User: This site poses a mixed chemical problem: greasy and aromatic surface lies right beside lysines, acids and exposed strand backbone, so a binder has to cover the one without stranding the other. The target is an ASCH domain-containing protein from Lactobacillaceae, and the binder is a 68-residue minibinder.
Target sequence: MTNEEFFQAAKDSGVVPADAKLQSSFQFGVEADELAALVLKGKKTATASALELYQIDNYPLPEEGAFDIVLNSADEPVCVIQNDGVVIETYNNVSRFHAAAEGEGDLSLAYWRRVHEAFFTEEFEKANLTFDPDQTPIVLESFHMVYPGFDLN
Starting binder sequence: DEEEVREIVRFKFPRKTILEIEELESDAVPAYRVILEDSEGRRYRAEILLYREDGIPYAPYELRRLPQ

The predicted pose of the binder on its target:
Amino acid sequence: MTNEEFFQAAKDSGVVPADAKLQSSFQFGVEADELAALVLKGKKTATASALELYQIDNYPLPEEGAFDIVLNSADEPVCVIQNDGVVIETYNNVSRFHAAAEGEGDLSLAYWRRVHEAFFTEEFEKANLTFDPDQTPIVLESFHMVYPGFDLN
Amino acid sequence: DEEEVREIVRFKFPRKTILEIEELESDAVPAYRVILEDSEGRRYRAEILLYREDGIPYAPYELRRLPQ
Repeated sequence: MTNEEFFQAAKDSGVVPADAKLQSSFQFGVEADELAALVLKGKKTATASALELYQIDNYPLPEEGAFDIVLNSADEPVCVIQNDGVVIETYNNVSRFHAAAEGEGDLSLAYWRRVHEAFFTEEFEKANLTFDPDQTPIVLESFHMVYPGFDLN
Repeated sequence: DEEEVREIVRFKFPRKTILEIEELESDAVPAYRVILEDSEGRRYRAEILLYREDGIPYAPYELRRLPQ
């Protein structure tokens, strides 16, 4: 199923407005299948990105209320999410609430920082930028899954 | 508890104001209904489940815009 077909199916189900636009489609980080599964379980309701990497790639910042498709590692649509908030913080000011909302590991801030410091250091090195935990601005998004809908068993 | 849900909701909806929180009857997992208002006066209902893993809460939710 293409992204356009998947988004149209979300519109046809009534959970996405008929006139809504798809902001983007993307894979999470380096473990796209595992992170997408966390969204499907309702465990992941936030993500973090580097502001400077948006600027290099000339991507517009995410917008509150916008719809995105989460892709698996095969670039196939898994779910539609809706953005609920965008905040920019320096890396070291990212809160324990954000860490828990990312749904990874034991949900602790310590775990989140270990994983994300390694991730951002590597991504910045690839881009010939310096990651500085005290200064580097991080785009923090909160979101919820709207399609195929949250179903707790 | 309600204060924990308030903190979670303030994080998830940084540009909305909490008008009401009501704990719902639920046998499995604590559930809450939260009424939110944006800067344009539009109202929303969030339905939030409060799960825990090793004492740390995570909170799947749905959000619906309310008719006026």
How does the binder meet that surface, and how far can we trust what we say about it?

Reply: The binder's first helix faces the target's Phe97, the loop after it runs past Asp84, Gly85 and Glu64, and its later strands cover Lys43, Leu107, His144 and Leu152. As for trust, structures and outcomes here are all computed, not measured, so every effect on binding is a prediction.

User: Begin with strand 4 of the binder, where isoleucine 56 lies against the target's Leu107 and Ser108. The mutation is isoleucine 56 to tyrosine: keep or toss, binding-wise?

Reply: Toss; binding is predicted to worsen. Tyr56 still meets Leu107 and Ser108, so the contacts don't explain the loss. Perhaps the bulkier, more polar ring suits this spot less well. The starting sequence remains the working design.

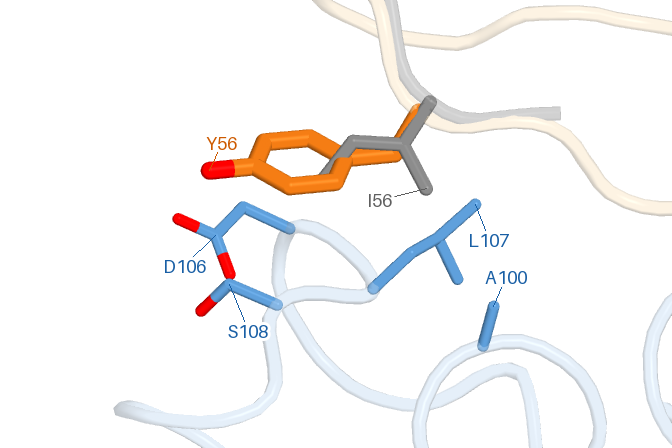
Binder isoleucine 56 to tyrosine, with the old side chain in gray, the new one in orange and the target's Ala100, Asp106, Leu107 and Ser108 in blue. Only one of the repeated predictions is pictured each time, with dashes for its possible hydrogen bonds; the description keeps to bonds found in a majority of the models.

User: Hey, three mutations together: phenylalanine 11 to tyrosine, arginine 15 to serine and glutamate 62 to glutamine. Phe11, on the helix, touches the target's Ala46, Phe97, His98 and Ala101. Arg15, in the loop, has a salt bridge with Glu64. Glu62, on strand 5, only grazes His144 and Phe150. Good idea or bad idea for binding?

Reply: Good idea; affinity is predicted to rise, and all three carry forward into the working design. Tyr11 keeps Phe97 but loses its other neighbors, and Ser15 swaps the salt bridge for a hydrogen bond to Glu64. Gln62 gains the most: its side chain hydrogen-bonds to the backbone of Met145 and it lies against Leu152. A neutral, polar side chain may suit that edge better than a charged one, but the trial can't say which mutation earns the credit.

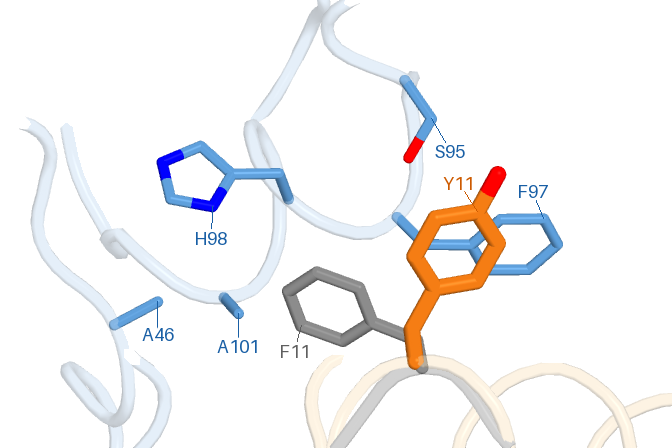
Binder phenylalanine 11 to tyrosine, near the target's Ala46, Ser95, Phe97, His98 and Ala101.

User: What happens to affinity for the target when glutamate 7 to aspartate, isoleucine 56 to arginine and glutamine 62 to arginine are introduced together? Glu7 rests on Phe97, Ile56 on Leu107 and Ser108, and Gln62 has the contacts you just described.

Reply: Affinity is predicted to hold about steady, so the working design stays as it was. Asp7 keeps Phe97. Arg56 keeps both neighbors and adds a salt bridge with the target's Asp106, a natural pairing of opposite charges. Arg62 keeps Leu152 but gives up the hydrogen bond to Met145's backbone. Gains and losses may offset each other, though the trial doesn't separate them.

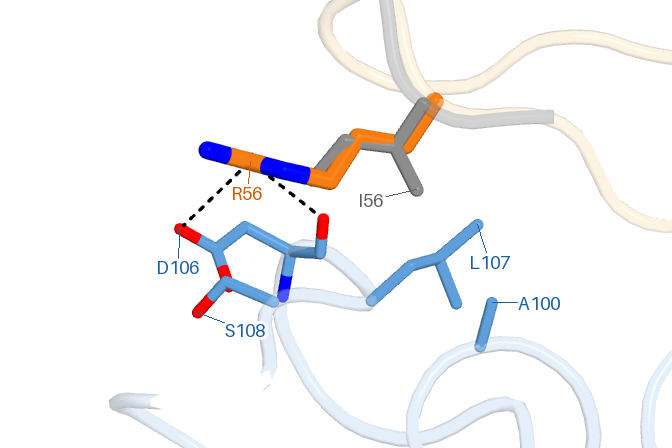
Binder isoleucine 56 to arginine, near the target's Ala100, Asp106, Leu107 and Ser108.

User: Back to the helix. Lysine 12 hydrogen-bonds to the target's Thr45, and its backbone hydrogen-bonds to Ser142. Lysine 12 to histidine: keep or toss?

Reply: Keep; binding is predicted to improve, and His12 joins the working design. It retains both hydrogen bonds and now also lies against Ser142. Nearby, Tyr11 regains contact with Ala46, and Glu47 picks up a hydrogen bond to Asn153. Because this mutation came alone, the gain belongs to it. A likely reason is that histidine's ring offers both polarity and a flat surface, where lysine offers a long charged chain.

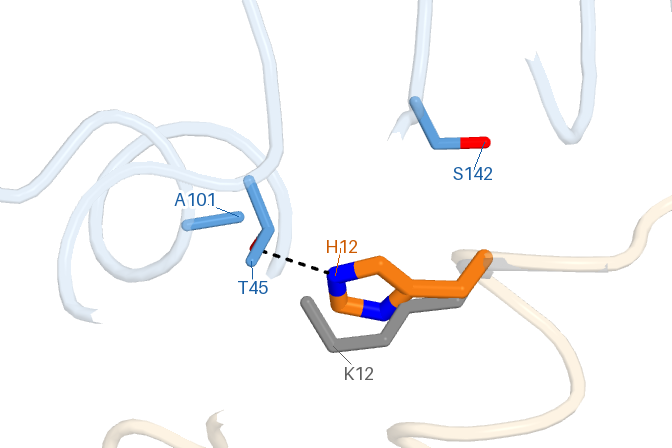
Binder lysine 12 to histidine, near the target's Thr45, Ala101 and Ser142.

User: Hey, how about histidine 12 to tyrosine, with glutamate 47 to valine and alanine 59 to leucine? His12 and Glu47 have the contacts you just listed, and Ala59, in a loop, only brushes Gly42 and Thr45. Good idea or bad?

Reply: Bad idea; binding is predicted to drop a long way, and the working design doesn't change. Tyr12 keeps the backbone hydrogen bond to Ser142 and reaches Ala101, but loses the one to Thr45. Val47 trades its hydrogen bond for contact with Leu152, and Leu59 adds nothing clear. The lost polar contact at Thr45 may matter, but three changes came together, so none can be blamed alone.

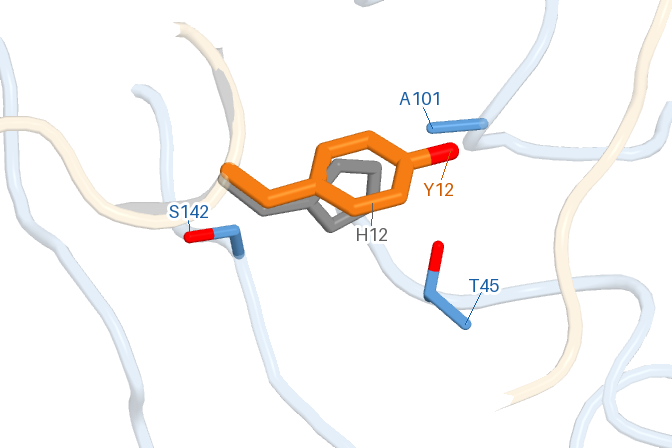
Binder histidine 12 to tyrosine, near the target's Thr45, Ala101 and Ser142.

User: What happens to affinity when isoleucine 56, still against Leu107 and Ser108, becomes leucine?

Reply: Affinity is predicted to fall sharply, so Ile56 stays. Leu56 touches the same two residues, and the contacts give no explanation. The two side chains are equally greasy and equal in size, differing only in where they branch, so shape may be what counts.

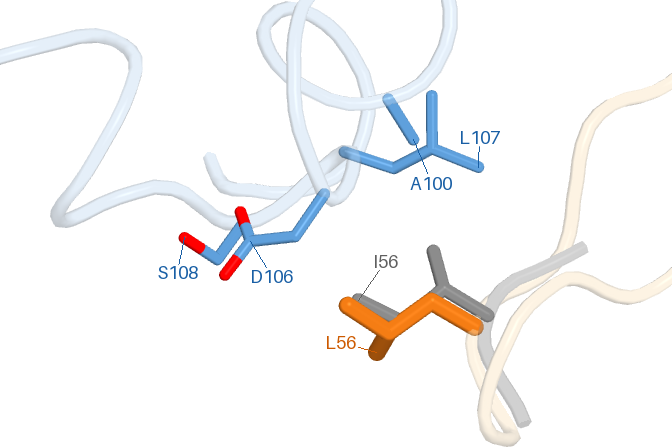
Binder isoleucine 56 to leucine, near the target's Ala100, Asp106, Leu107 and Ser108.

User: Now aspartate 54 to glycine, proline 60 to lysine and leucine 63 to isoleucine. Asp54 has no steady contact, Pro60 sits on the target's Gly42 and Phe150, and Leu63 on His144. Keep or toss?

Reply: Either; binding is predicted to be about unaffected, and the working design stands. Lys60 and Ile63 keep their predecessors' contacts, and Gly54 still has none. His12 loses its side-chain contacts with Thr45 and Ser142 in this model, and Glu47 its hydrogen bond, yet the prediction barely moves.

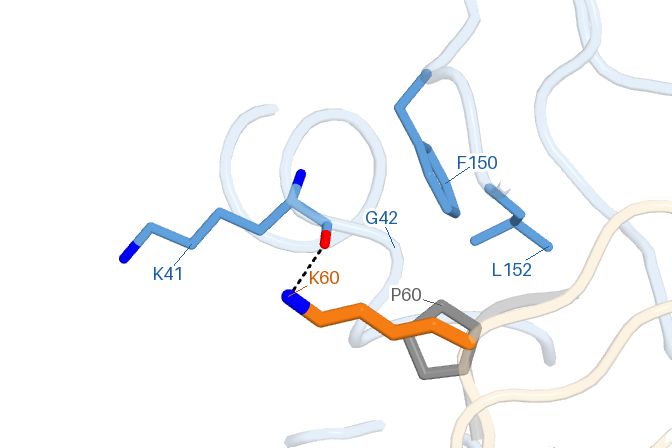
Binder proline 60 to lysine, near the target's Lys41, Gly42, Phe150 and Leu152.

User: Hey, proline 57 to alanine, on strand 4, where the proline just grazes Ala100: good idea or bad?

Reply: Neither, really; binding is predicted to hold about steady, and Pro57 stays in the working design. Ala57 grazes Ala100 in the same way. Glu47 exchanges its hydrogen bond to Asn153 for contact with Leu152. With so little touching the target here, a small effect is unsurprising.

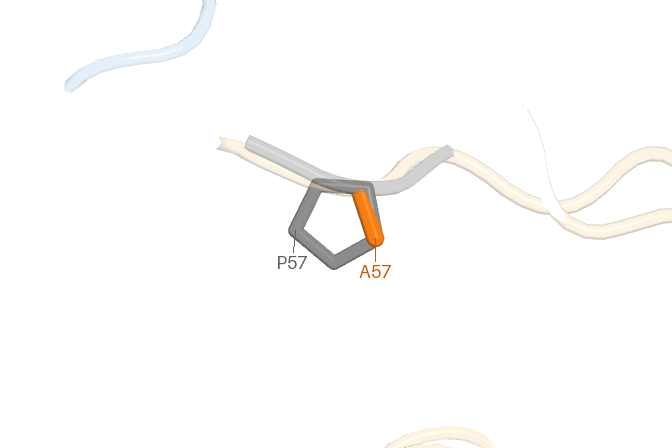
Binder proline 57 to alanine, with no target residue close enough to be drawn.

User: What happens to affinity with glutamate 47 to valine, proline 60 to lysine and leucine 63 to isoleucine? Glu47 hydrogen-bonds to Asn153, Pro60 meets Gly42 and Phe150, and Leu63 meets His144.

Reply: It is predicted to stay about level, and the working design is unchanged. Val47 turns to Leu152, Lys60 adds Leu152 to its neighbors, and Ile63 keeps His144. Greasy contact may make up for the hydrogen bond lost at position 47. Valine there is evidently tolerable in this company, which makes it a less likely culprit in the trial with Tyr12.

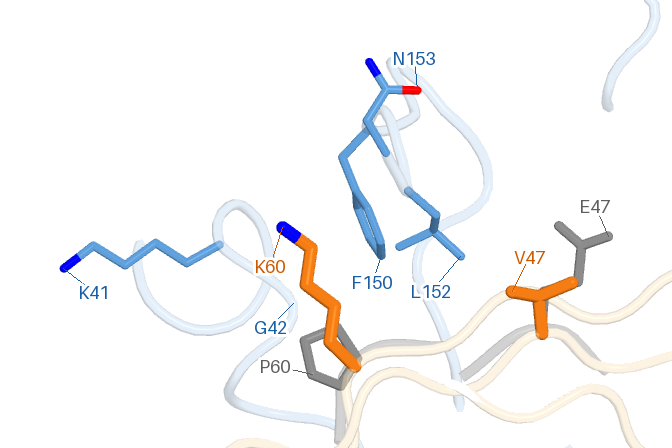
Binder proline 60 to lysine and glutamate 47 to valine, near the target's Lys41, Gly42, Phe150, Leu152 and Asn153.

User: In the loop after the helix, proline 14 rests on the target's Gly85 and Val87. Proline 14 to asparagine: keep or toss?

Reply: Toss; binding is predicted to worsen, so Pro14 stays. Asn14 holds on to Val87 but loses Gly85. On the helix, Tyr11 leaves Ala46 and His12 trades its hydrogen bond to Thr45 for one to Ser142. A polar side chain is probably a poorer match for this greasy patch.

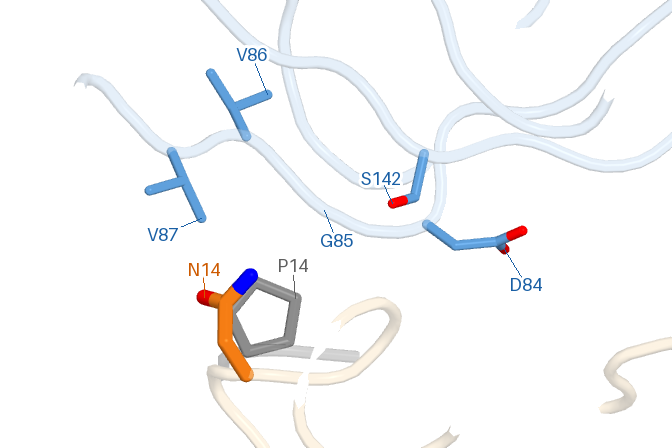
Binder proline 14 to asparagine, near the target's Asp84, Gly85, Val86, Val87 and Ser142.

User: Hey, leucine 63 to isoleucine by itself, with the leucine against His144: good idea or bad?

Reply: Neither; binding is predicted to stay about the same, and Leu63 is kept. Ile63 covers His144 just as before. Both are greasy and the same size, and that seems to be enough here.

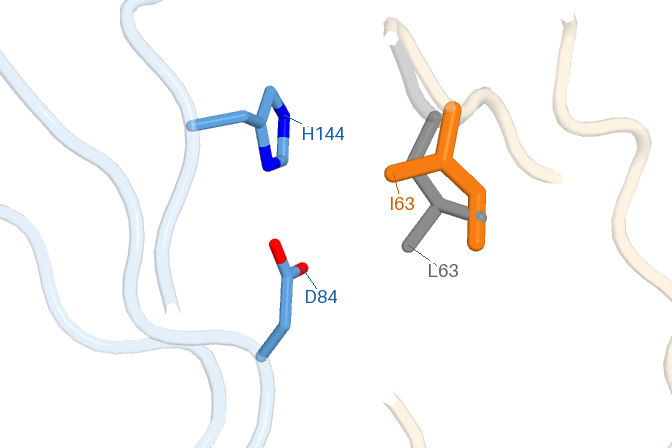
Binder leucine 63 to isoleucine, near the target's Asp84 and His144.

User: What happens to affinity when isoleucine 48, on strand 3 with no steady target contact, becomes leucine?

Reply: Affinity is predicted to hold about steady, with the working design unchanged. Leu48 does no more than graze Leu152, so there is little at the interface for it to alter.

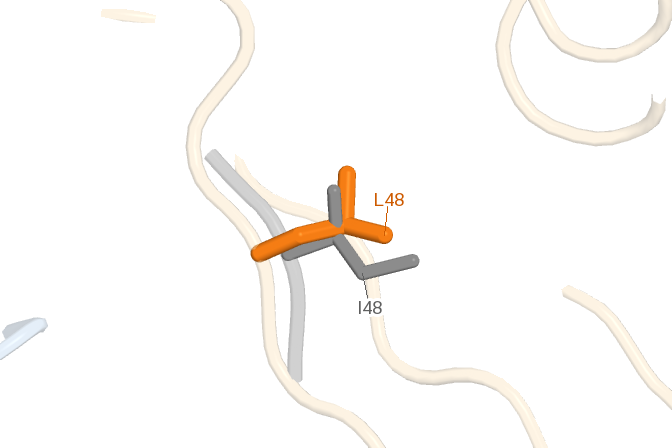
Binder isoleucine 48 to leucine, with no target residue close enough to be drawn.

User: Tyrosine 58, on strand 4, covers the target's Lys43 and Leu107. Tyrosine 58 to valine: keep or toss?

Reply: Toss; binding is predicted to worsen greatly, so Tyr58 stays. Val58 still reaches Lys43 but not Leu107, and the hydrogen bonds from His12 to Thr45 and Glu47 to Asn153 go too. Valine is probably too small to cover what tyrosine covers.

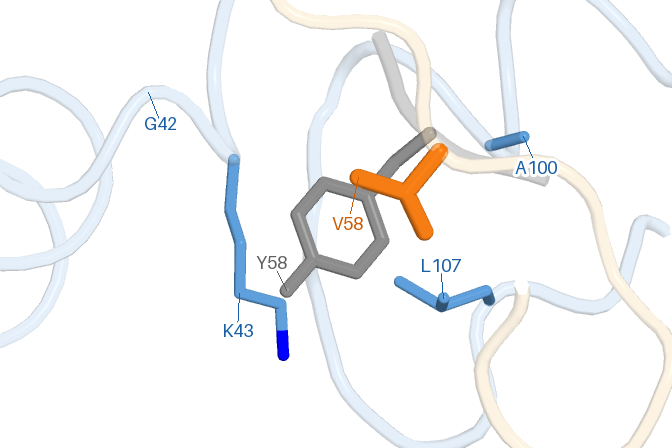
Binder tyrosine 58 to valine, near the target's Gly42, Lys43, Ala100 and Leu107.

User: Hey, leucine 24 to isoleucine, proline 60 to lysine and leucine 63 to isoleucine together? Leu24 sits in a loop without steady contact, while Pro60 touches Gly42 and Phe150, and Leu63 touches His144. Good idea or bad?

Reply: Neither; binding is predicted to be about the same, and the working design stands. Ile24 remains out of contact, and Lys60 and Ile63 keep the old neighbors. Lysine's long chain can evidently lie along the same surface as proline.

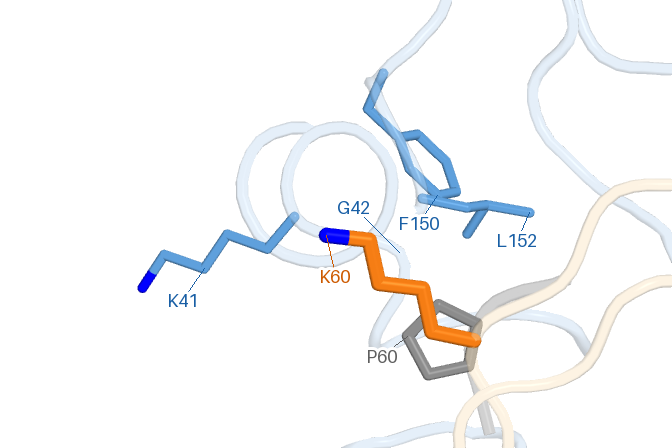
Binder proline 60 to lysine, near the target's Lys41, Gly42, Phe150 and Leu152.

User: What happens to affinity when tyrosine 58, over Lys43 and Leu107, becomes histidine instead?

Reply: Affinity is predicted to fall steeply, and Tyr58 remains. His58 keeps both neighbors, so its own contacts don't explain the drop, though Tyr11 loses Ala46 and His12 loses Thr45. Histidine is aromatic but smaller and more polar than tyrosine, which may be part of it.

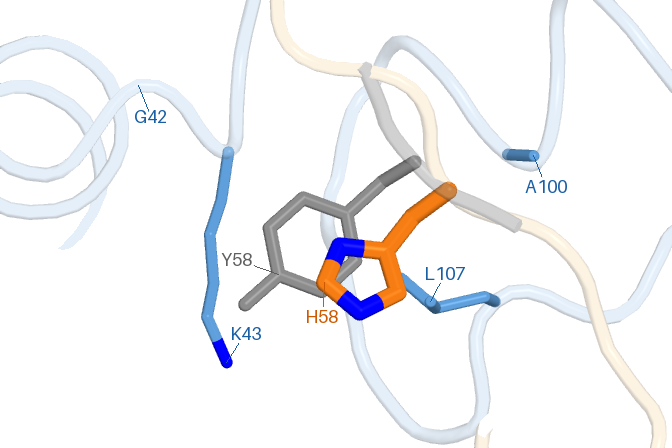
Binder tyrosine 58 to histidine, near the target's Gly42, Lys43, Ala100 and Leu107.

User: Then tyrosine 11 to phenylalanine, isoleucine 56 to leucine and tyrosine 61 to methionine. Tyr11 touches Ala46, Phe97 and His98, with a hydrogen bond to His98. Ile56 meets Leu107 and Ser108. Tyr61 lies against Thr45, Asp84 and His144, and hydrogen-bonds to Asp84 and to Phe143's backbone. Keep or toss?

Reply: Toss; binding is predicted to be far worse. Phe11 has no hydroxyl, so its hydrogen bond goes, though it gains Ala101. Leu56 just grazes Leu107, and Met61 just grazes His144. Leucine 56 was already costly alone, so the shares of the other two stay unknown.

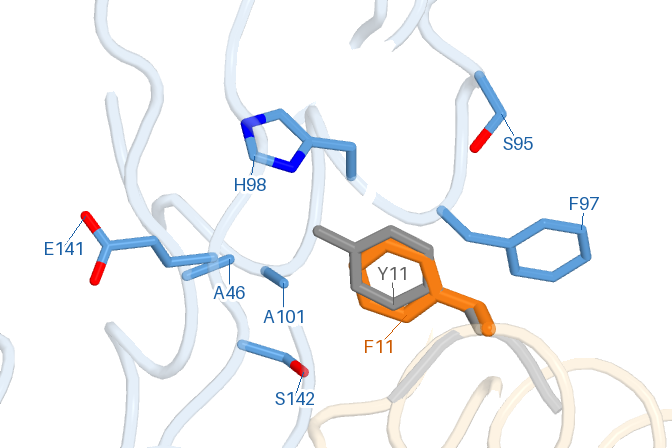
Binder tyrosine 11 to phenylalanine, near the target's Ala46, Ser95, Phe97, His98, Ala101, Glu141 and Ser142.

User: So where does the working design end up?

Reply: The best design carries Tyr11, His12, Ser15 and Gln62, and is predicted to bind far better than the start.
Final binder sequence: DEEEVREIVRYHFPSKTILEIEELESDAVPAYRVILEDSEGRRYRAEILLYREDGIPYAPYQLRRLPQ

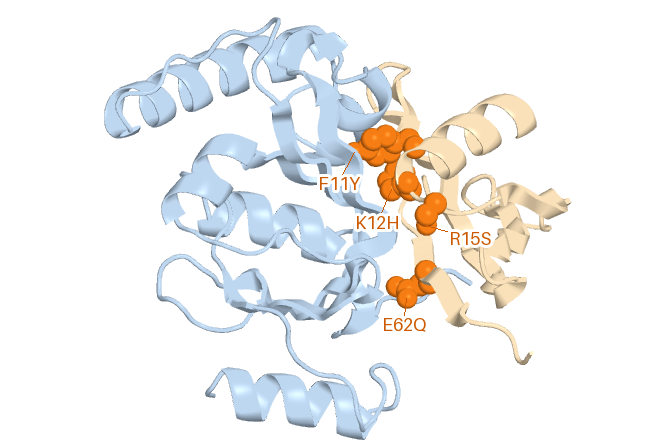
The whole final complex, with the target in pale blue, the binder in pale orange and the side chains that differ from the start as orange spheres.

User: What does this target want from a binder, then?

Reply: The predictions favor a large aromatic at 58, specifically tyrosine, over Lys43 and Leu107; valine and histidine both cost a lot. At 56 they favor isoleucine against Leu107 and Ser108. Leucine and tyrosine fare worse, while arginine passed only alongside other changes. Position 14 wants proline's greasy surface by Gly85 and Val87, not asparagine. Position 12 wants a polar side chain near Thr45 and Ser142, with histidine ahead of lysine; tyrosine failed, but in company.

Tyr11 by Phe97 and His98, Ser15 by Glu64, Gln62 by Met145 and Leu152, and Tyr61 by Asp84 and His144 all look useful, though none was tested alone. There is more freedom at 63, where leucine and isoleucine do equally well, and at 60, where lysine replaced proline without harm in mixed trials. Above all, avoid shrinking Tyr58 or reshaping Ile56, and don't assume that a preserved contact means preserved binding.